Engineer: A phenylalanine on a strand, with valines for neighbors, is the feature that catches my eye on this target, a pyridoxamine 5'-phosphate oxidase family protein from the Terrabacteria group. The binder is a 92-residue minibinder.
The target's sequence, possibly a single domain: MSQPVTADDVPARLEEYGMIAFLVTVGGDGSPKVVHVPVLWTAGSSATSPDGTSSQPAAGVFRCTPGGGTLRNLAQPGPVTLVFPPPEPGAYSMLIDGTGRVMDDESGTADLLEVSFRGGVLHRPAPAVPGDQARC
The starting binder: SPEELDRRARDYIRSRYARIPGKVTLGELRDIVVGQVQEHPEEARALLRAIASGRAPSEVILDPFAPYADSEEYAAEAAARMRRFLELKARQ

The two are predicted to dock like this:
């Protein structure tokens, strides 16, 4: 069962789920990487007007500083997923899909990853991932 | 204890991801992660809570798919990543 999560929902959901997620990437060569990263949300900055949705509705971005393996998976901008675990047993996980792009931060460090929000859901599979593949 | 729970959470995540096949799609990997955190939500949250508090900065960024990584090298790298994150947060 799933509920959509919009960018406008993100601040309230981060209060509920916390600001640290599992960042899931797969490189161009198929290499999987899952890391735990804290994230900072910045709501869409287009024009900063009340609507702020001007020409480019960048709904918002998460920023984080993952390790080199994750950054190598995103040597070209590409899809990523953030997974926030349930806040309590039986609750939903929050899944955020986005586009990851490696950026310099203000300190000149090339370790900053921006994840542009593309969509989100609250999701609870039943049962938790079936079959043997879930036991990796 | 908080330290013990944090250690167990890290070991649990590492053991679950160490056997992922070497080639998956993003969707498949996401589903595996969702299954793991749904099945063991307390351990997953304890790990994230310890990281958020800065209590275990050396373990903030783990690579569960690097089975040969030296734990002290991971600790040093994780501490460096946490410092950078705190610097980013302080500027925001």
What touches that phenylalanine?

Analyst: It is the target's Phe22. The binder's Val33, Val37, Ala44 and Leu48, on helices 2 and 3, all pack against it. Elsewhere, the binder's Arg84 pairs with the target's Asp111. Every structure and every verdict on binding here is computed; none is measured. The starting design is the first parent, and each mutant is compared with the parent of the moment.

Engineer: First, arginine 16 to tryptophan with phenylalanine 85 to serine. Position 16 is on helix 1, 85 on helix 4.

Analyst: The pair is predicted to be harmless, no better and no worse, so the parent stays. Arg16 has no steady partner, whereas Trp16 packs on the target's Phe22 and Val34. Phe85 covers the target's Met19, Pro38, Val39 and Leu40, and Ser85 touches nothing. The greasy contact gained may offset the contact lost, though the whole pose also shifts.

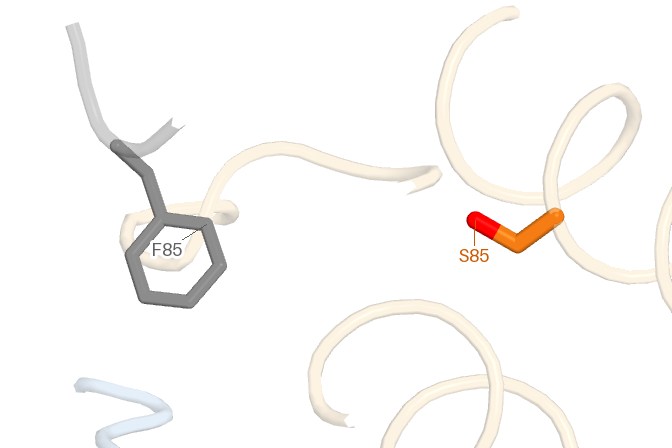
Phenylalanine 85 to serine, old side chain gray and new one orange, with no target residue (blue) close enough to be drawn. Throughout, dashed lines are the polar contacts of just the one model drawn; some don't hold up in repeat predictions, and the text doesn't count them.

Engineer: Next, two neighbors on helix 2: isoleucine 32 to leucine and valine 33 to glutamine.

Analyst: Predicted affinity decreases, and the parent stays. Ile32 has no steady contact, but Val33 sits among the target's Phe22, Val24, Val34 and Val83. The mutant's pose is too uncertain to read new contacts from. A polar glutamine probably suits that greasy patch poorly.

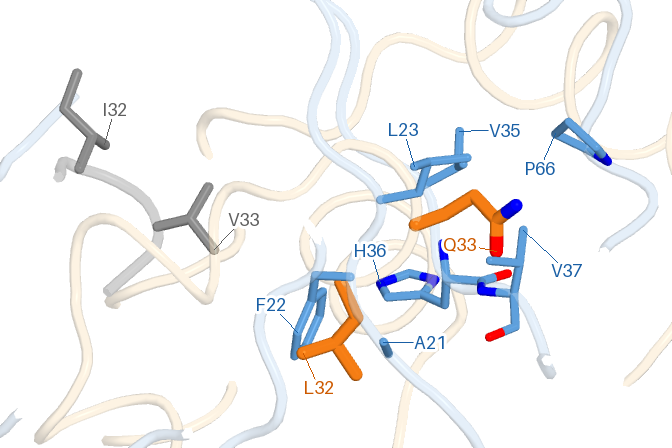
Valine 33 to glutamine and isoleucine 32 to leucine, near the target's Phe22, Leu23, Val35 and His36.

Engineer: What about alanine 44 to valine on helix 3, plus phenylalanine 85 to glutamate?

Analyst: This mutant is less likely to bind, by the model, and is dropped. In the parent, Ala44 rests on the target's Phe22 and Pro85, and Phe85 on its Met19, Pro38, Val39 and Leu40. The new placement can't be trusted in detail. One plausible cause is glutamate's charge facing a mostly greasy surface, but the swap at 44 isn't ruled out.

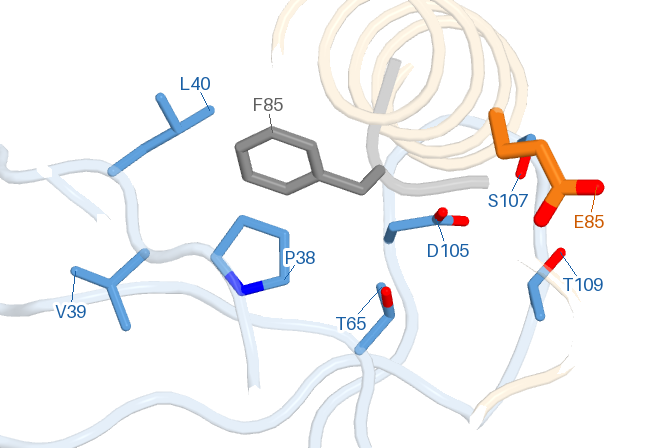
Phenylalanine 85 to glutamate, near the target's Pro38, Val39, Leu40 and Thr65.

Engineer: Glutamate 39 to tyrosine, at the end of helix 2, and leucine 88 to isoleucine on helix 4?

Analyst: Predicted to be harmful, so the parent is unchanged. Glu39 has no steady contact to lose, and Leu88 packs on the target's Leu40. Isoleucine is just as greasy and the mutant's pose is unreliable, so the contacts don't explain this result.

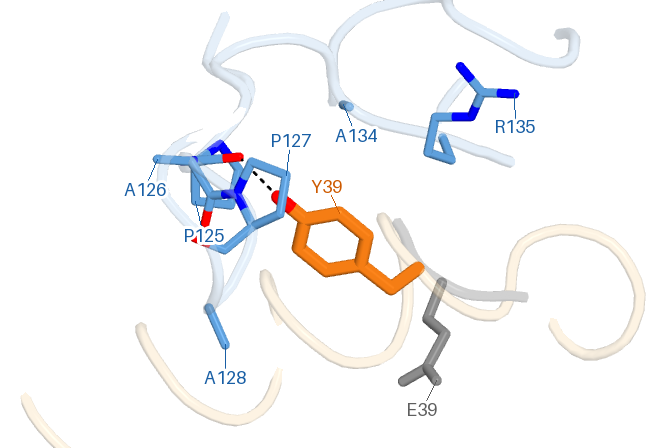
Glutamate 39 to tyrosine, near the target's Pro125, Ala126, Pro127 and Arg135.

Engineer: Now three swaps: glycine 22 to arginine in the loop before helix 2, then valine 34 to alanine and valine 37 to proline within that helix.

Analyst: Predicted affinity drops sharply, and the parent stays. Gly22 lies close to the target's Gly30, Ser31 and Pro32. Val34 packs on the target's Val83 and Leu95, and Val37 on its Phe22 and Pro85. No dependable pose emerges. Proline tends to break a helix, which may be the main damage, though the three swaps aren't separated.

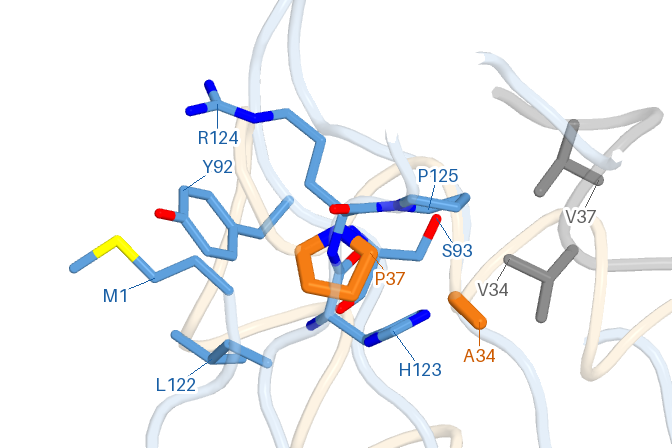
Valine 37 to proline and valine 34 to alanine, near the target's Tyr92, Ser93, His123 and Pro125.

Engineer: Leucine 26 to valine on helix 2, leucine 48 to valine on helix 3, and arginine 84 to tyrosine on helix 4?

Analyst: Less likely to bind, by the model; not kept. Leu26 fills a groove lined by the target's Val24, Thr25, Val26, Pro79 and Val80. Leu48 packs on its Ile20, Phe22, His36 and Pro85, and Arg84 forms the salt bridge with Asp111. The mutant's contacts are unclear, and nothing singles out one swap as the cause.

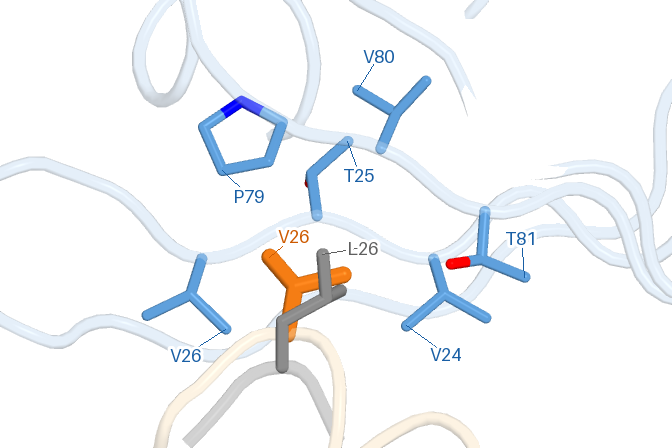
Leucine 26 to valine, near the target's Val24, Val26, Pro79 and Val80.

Engineer: Glutamine 38 to histidine on helix 2, and serine 58 to phenylalanine in the loop before helix 4?

Analyst: Predicted affinity increases greatly, and this mutant becomes the parent. Gln38 hydrogen-bonds to the target's Ser93 and the backbone of Ala91, and packs on Arg124 and Pro125. His38 keeps the Ser93 bond, swaps the other for the backbone of His123, and adds packing on Pro86 and Tyr92. A ring that is both flat and polar may suit this mixed pocket. Phe58 only comes near the target's His36, but its share is not isolated.

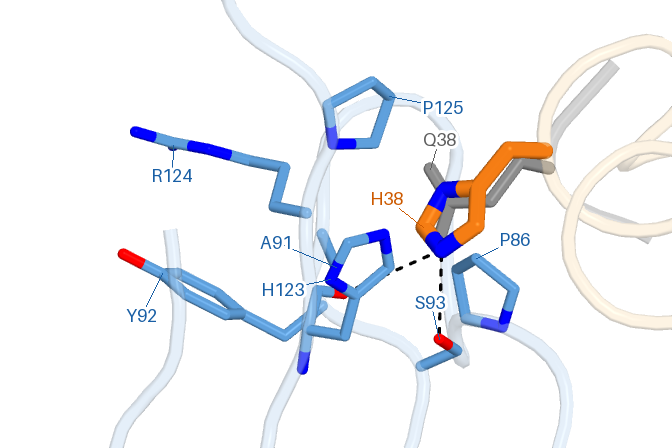
Glutamine 38 to histidine, near the target's Pro86, Tyr92, Ser93 and His123.

Engineer: From that parent, arginine 45 to valine on helix 3 and arginine 81 to leucine on helix 4?

Analyst: Predicted to be harmful, and the parent stays. Val45 trades the target's Pro87 for Phe22 and His36. At 81, the arginine's backbone hydrogen bond to the target's Thr65 and its packing on Gly67 both go, leaving leucine just grazing Thr65. That lost hold may matter, but the two swaps come together.

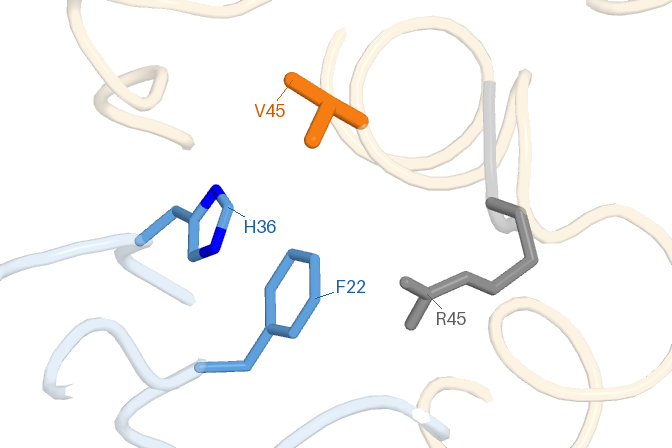
Arginine 45 to valine, near the target's Phe22 and His36.

Engineer: Glutamine 36 to tyrosine on helix 2, with valine 60 to serine in the loop?

Analyst: The model finds this mutant more likely to bind, and it is the new parent. Gln36 has no steady contact; Tyr36 packs on the target's Phe22. Val60 touches the target's Val34 and His36, while Ser60 merely approaches His36. The added aromatic contact may outweigh that loss, though the gain belongs to the pair.

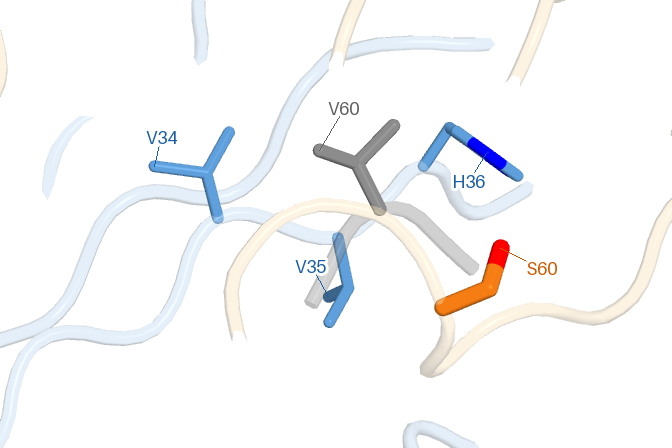
Valine 60 to serine, near the target's Val34, Val35 and His36.

Engineer: Leucine 26 to valine again, now with glutamate 59 to glutamine in the loop and arginine 91 to glutamine near the end of the chain?

Analyst: Predicted affinity is about level, so the parent stays. Val26 loses the target's Val24 but keeps Thr25, Val26, Pro79 and Val80. Glu59 gives up its hydrogen bond to the backbone of the target's Gly67, and Arg91 its loose approach to Asp105. Valine is still greasy, which may be enough in that groove.

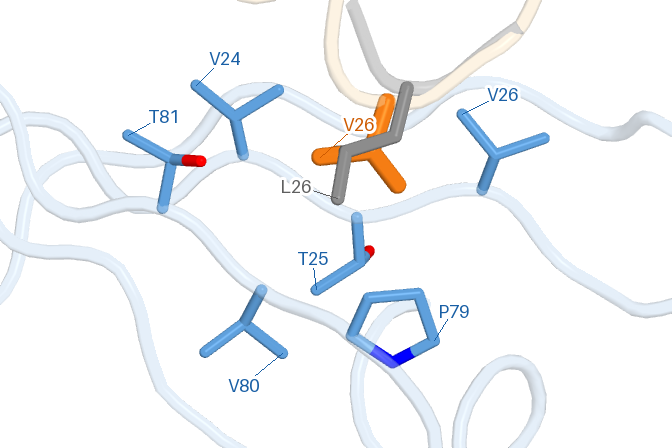
Leucine 26 to valine in the later parent, near the target's Val24, Thr25, Pro79 and Val80.

Engineer: Phenylalanine 58 to tyrosine, and leucine 88 to arginine?

Analyst: Predicted to be harmless, with no gain; the parent is unchanged. Phe58 packs on the target's Pro38, and Tyr58 has no steady contact. Leu88 packs on Leu40, Arg63, Cys64 and Leu112 of the target, while Arg88 forms a salt bridge with its Asp105. The charge pairing may make up for the lost greasy contact.

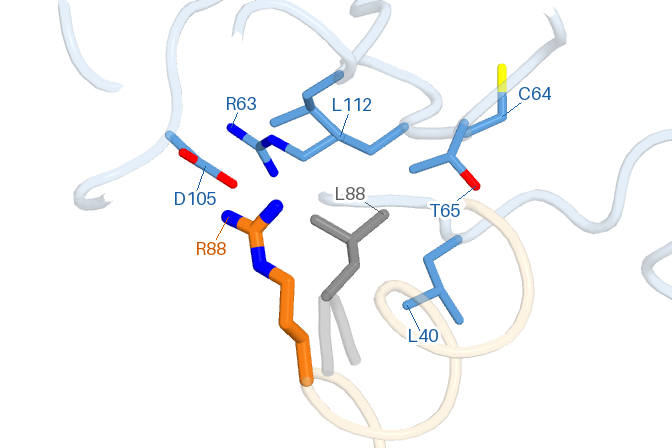
Leucine 88 to arginine, near the target's Leu40, Arg63, Asp105 and Leu112.

Engineer: Leucine 48 to alanine on helix 3, glutamate 59 to proline, and leucine 62 to phenylalanine, the last two in the loop?

Analyst: Predicted affinity increases, and this mutant takes over as the parent. Leu48 covers the target's Ile20, Ala21, Phe22, His36 and Pro85; Ala48 keeps only Ile20. Pro59 loses the hydrogen bond to Gly67. Leu62 packs on Val34 alone, whereas Phe62 reaches Phe22, Val34 and His36. The larger ring may make up for the smaller alanine, but no single swap can claim the gain.

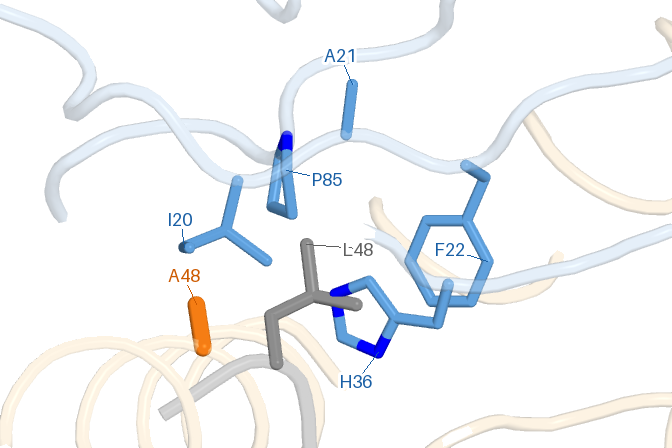
Leucine 48 to alanine, near the target's Ile20, Phe22, His36 and Pro85.

Engineer: Tyrosine 17 to glutamate on helix 1, histidine 38 to aspartate, and alanine 56 to leucine in the loop?

Analyst: No real change in predicted affinity, so the parent stays. Glu17 still packs on the target's Pro32, and position 56 touches nothing either way. Asp38 loses Pro86, Tyr92, Ser93 and Arg124, but hydrogen-bonds to His123 and the backbone of Ala126. Those polar contacts may stand in for the lost packing.

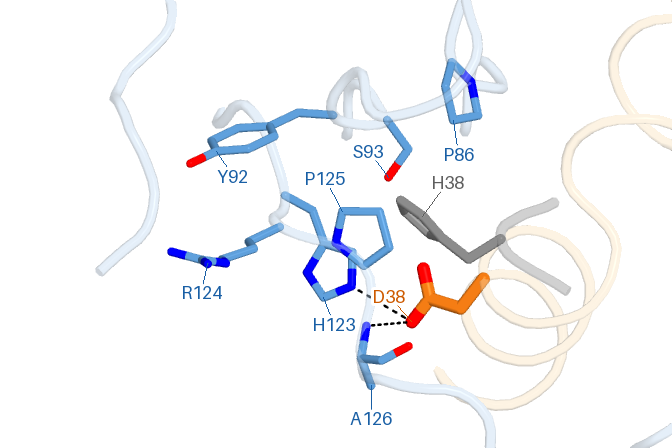
Histidine 38 to aspartate, near the target's Tyr92, Ser93, His123 and Ala126.

Engineer: Tyrosine 17 to valine with glutamate 39 to aspartate?

Analyst: Predicted to be harmless; the parent is unchanged. Val17 loses the target's Pro32, a modest contact. Position 39 has no steady partner before or after, and its negative charge is kept.

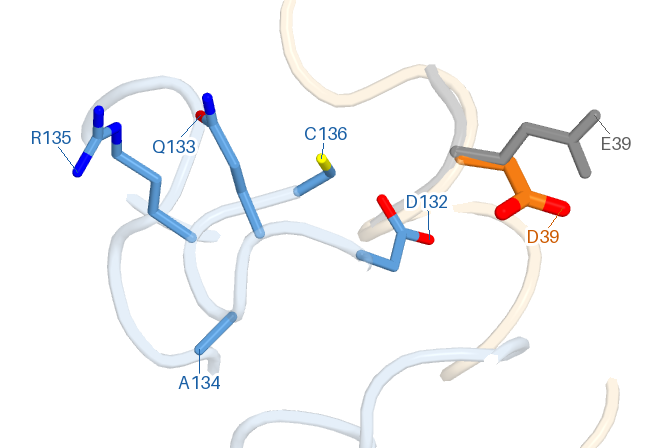
Glutamate 39 to aspartate, near the target's Asp132, Gln133, Ala134 and Arg135.

Engineer: Lysine 23 to glutamate in the loop before helix 2, tyrosine 36 to phenylalanine, and leucine 47 to tyrosine on helix 3?

Analyst: Less likely to bind, by the model, and the parent stays. Lys23 packs on the target's Asp29 and Gly30; Glu23 keeps only Gly30. Phe36 still packs on Phe22, and Tyr47 gains His36. The likeliest trouble is a negative glutamate close to the negative Asp29, though the trio is not untangled.

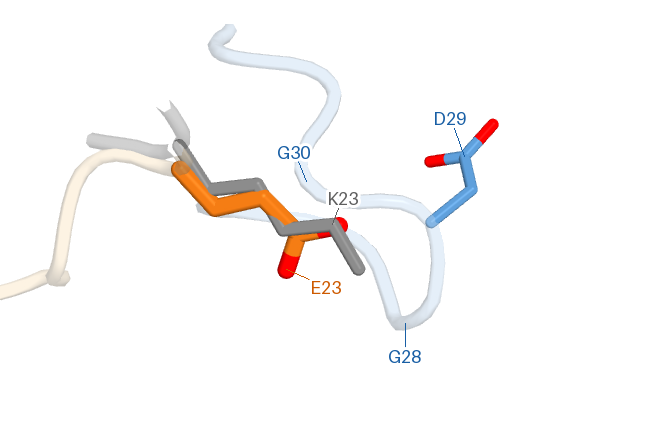
Lysine 23 to glutamate, near the target's Gly28, Asp29 and Gly30.

Engineer: Leucine 26 to asparagine, alanine 66 to glutamate at the start of helix 4, and arginine 81 to lysine?

Analyst: Predicted affinity barely moves, and the parent stays. Asn26 gives up Leu26's packing for hydrogen bonds to the target's Thr81 and the backbone of Val24. Glu66 forms a salt bridge with the target's Arg72. Lys81 keeps every contact of Arg81, so the gains and losses may simply balance.

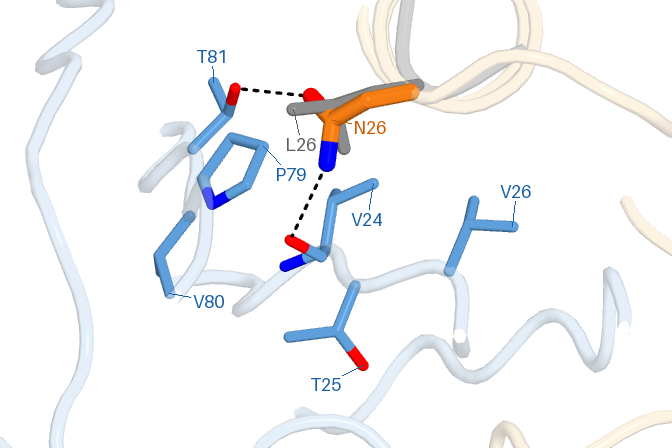
Leucine 26 to asparagine, near the target's Val24, Thr25, Val80 and Thr81.

Engineer: Tyrosine 12 to tryptophan on helix 1, and phenylalanine 62 to methionine?

Analyst: Predicted to be harmless, but no improvement; the parent holds. Position 12 touches nothing in either form. Met62 keeps the target's Phe22 and loses Val34 and His36. It is still greasy, which may be why the loss costs little.

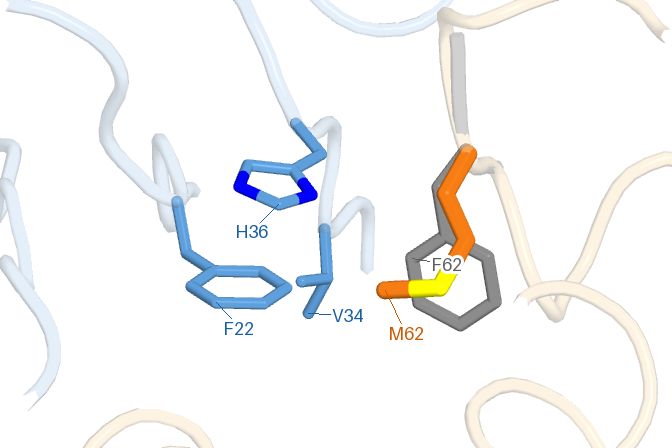
Phenylalanine 62 to methionine, near the target's Phe22, Val34 and His36.

Engineer: Glutamate 39 to aspartate, phenylalanine 62 to leucine, and arginine 84 to alanine?

Analyst: About as likely to bind as the parent, by the model, so the parent stays. Position 39 is again without a partner. Leu62 only skims the target's Val34, and Ala84 drops Thr65 and the salt bridges with Asp105 and Asp111. The contacts don't explain why so much loss costs so little.

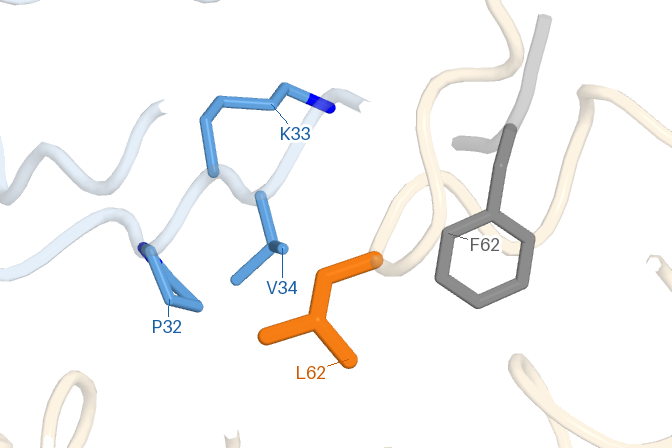
Phenylalanine 62 to leucine, near the target's Pro32, Lys33 and Val34.

Engineer: Which design comes out on top?

Analyst: The parent made by the mutant with Ala48, Pro59 and Phe62, which also carries His38, Phe58, Tyr36 and Ser60. Its predicted affinity is far above the starting design's.
The final sequence: SPEELDRRARDYIRSRYARIPGKVTLGELRDIVVGYVHEHPEEARALARAIASGRAPFPSIFDPFAPYADSEEYAAEAAARMRRFLELKARQ

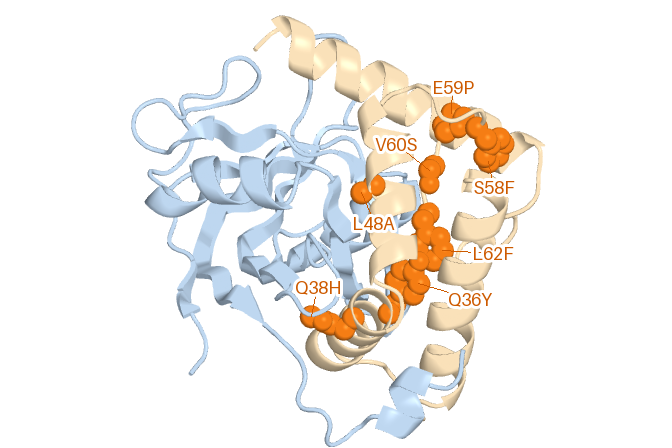
The whole final complex, target pale blue and binder pale orange, with the side chains that differ from the start as orange spheres.

Engineer: So what does this target want from a binder?

Analyst: The predictions favor a greasy helix 2 against the strands. Val33, Val34 and Val37 carry its center, and small greasy side chains fit there. Glutamine at 33 and proline at 37 both appear in mutants that lose, so polar groups and helix breakers look risky.

Around the target's Phe22, the gains arrive with Tyr36 and Phe62, each alongside other swaps. Position 62 also accepts methionine or leucine at little predicted cost, so it seems to need grease more than a ring. Position 26 is similarly forgiving: leucine suits the groove, and valine or asparagine can hold even, although valine also appears in one losing trio.

At 38, histidine comes with the largest predicted gain, by both packing and hydrogen-bonding. Aspartate holds level there, so a polar group able to reach His123 may be the core need.

At the edges, charge is the guide. A positive side chain suits position 23, near Asp29, and position 81, where lysine matches arginine. Arg84 pairs with Asp105 and Asp111, yet alanine there costs little. The predictions disfavor mutants with glutamate at 23 or at 85, beside Pro38 and Leu40, though companion swaps leave both lessons tentative.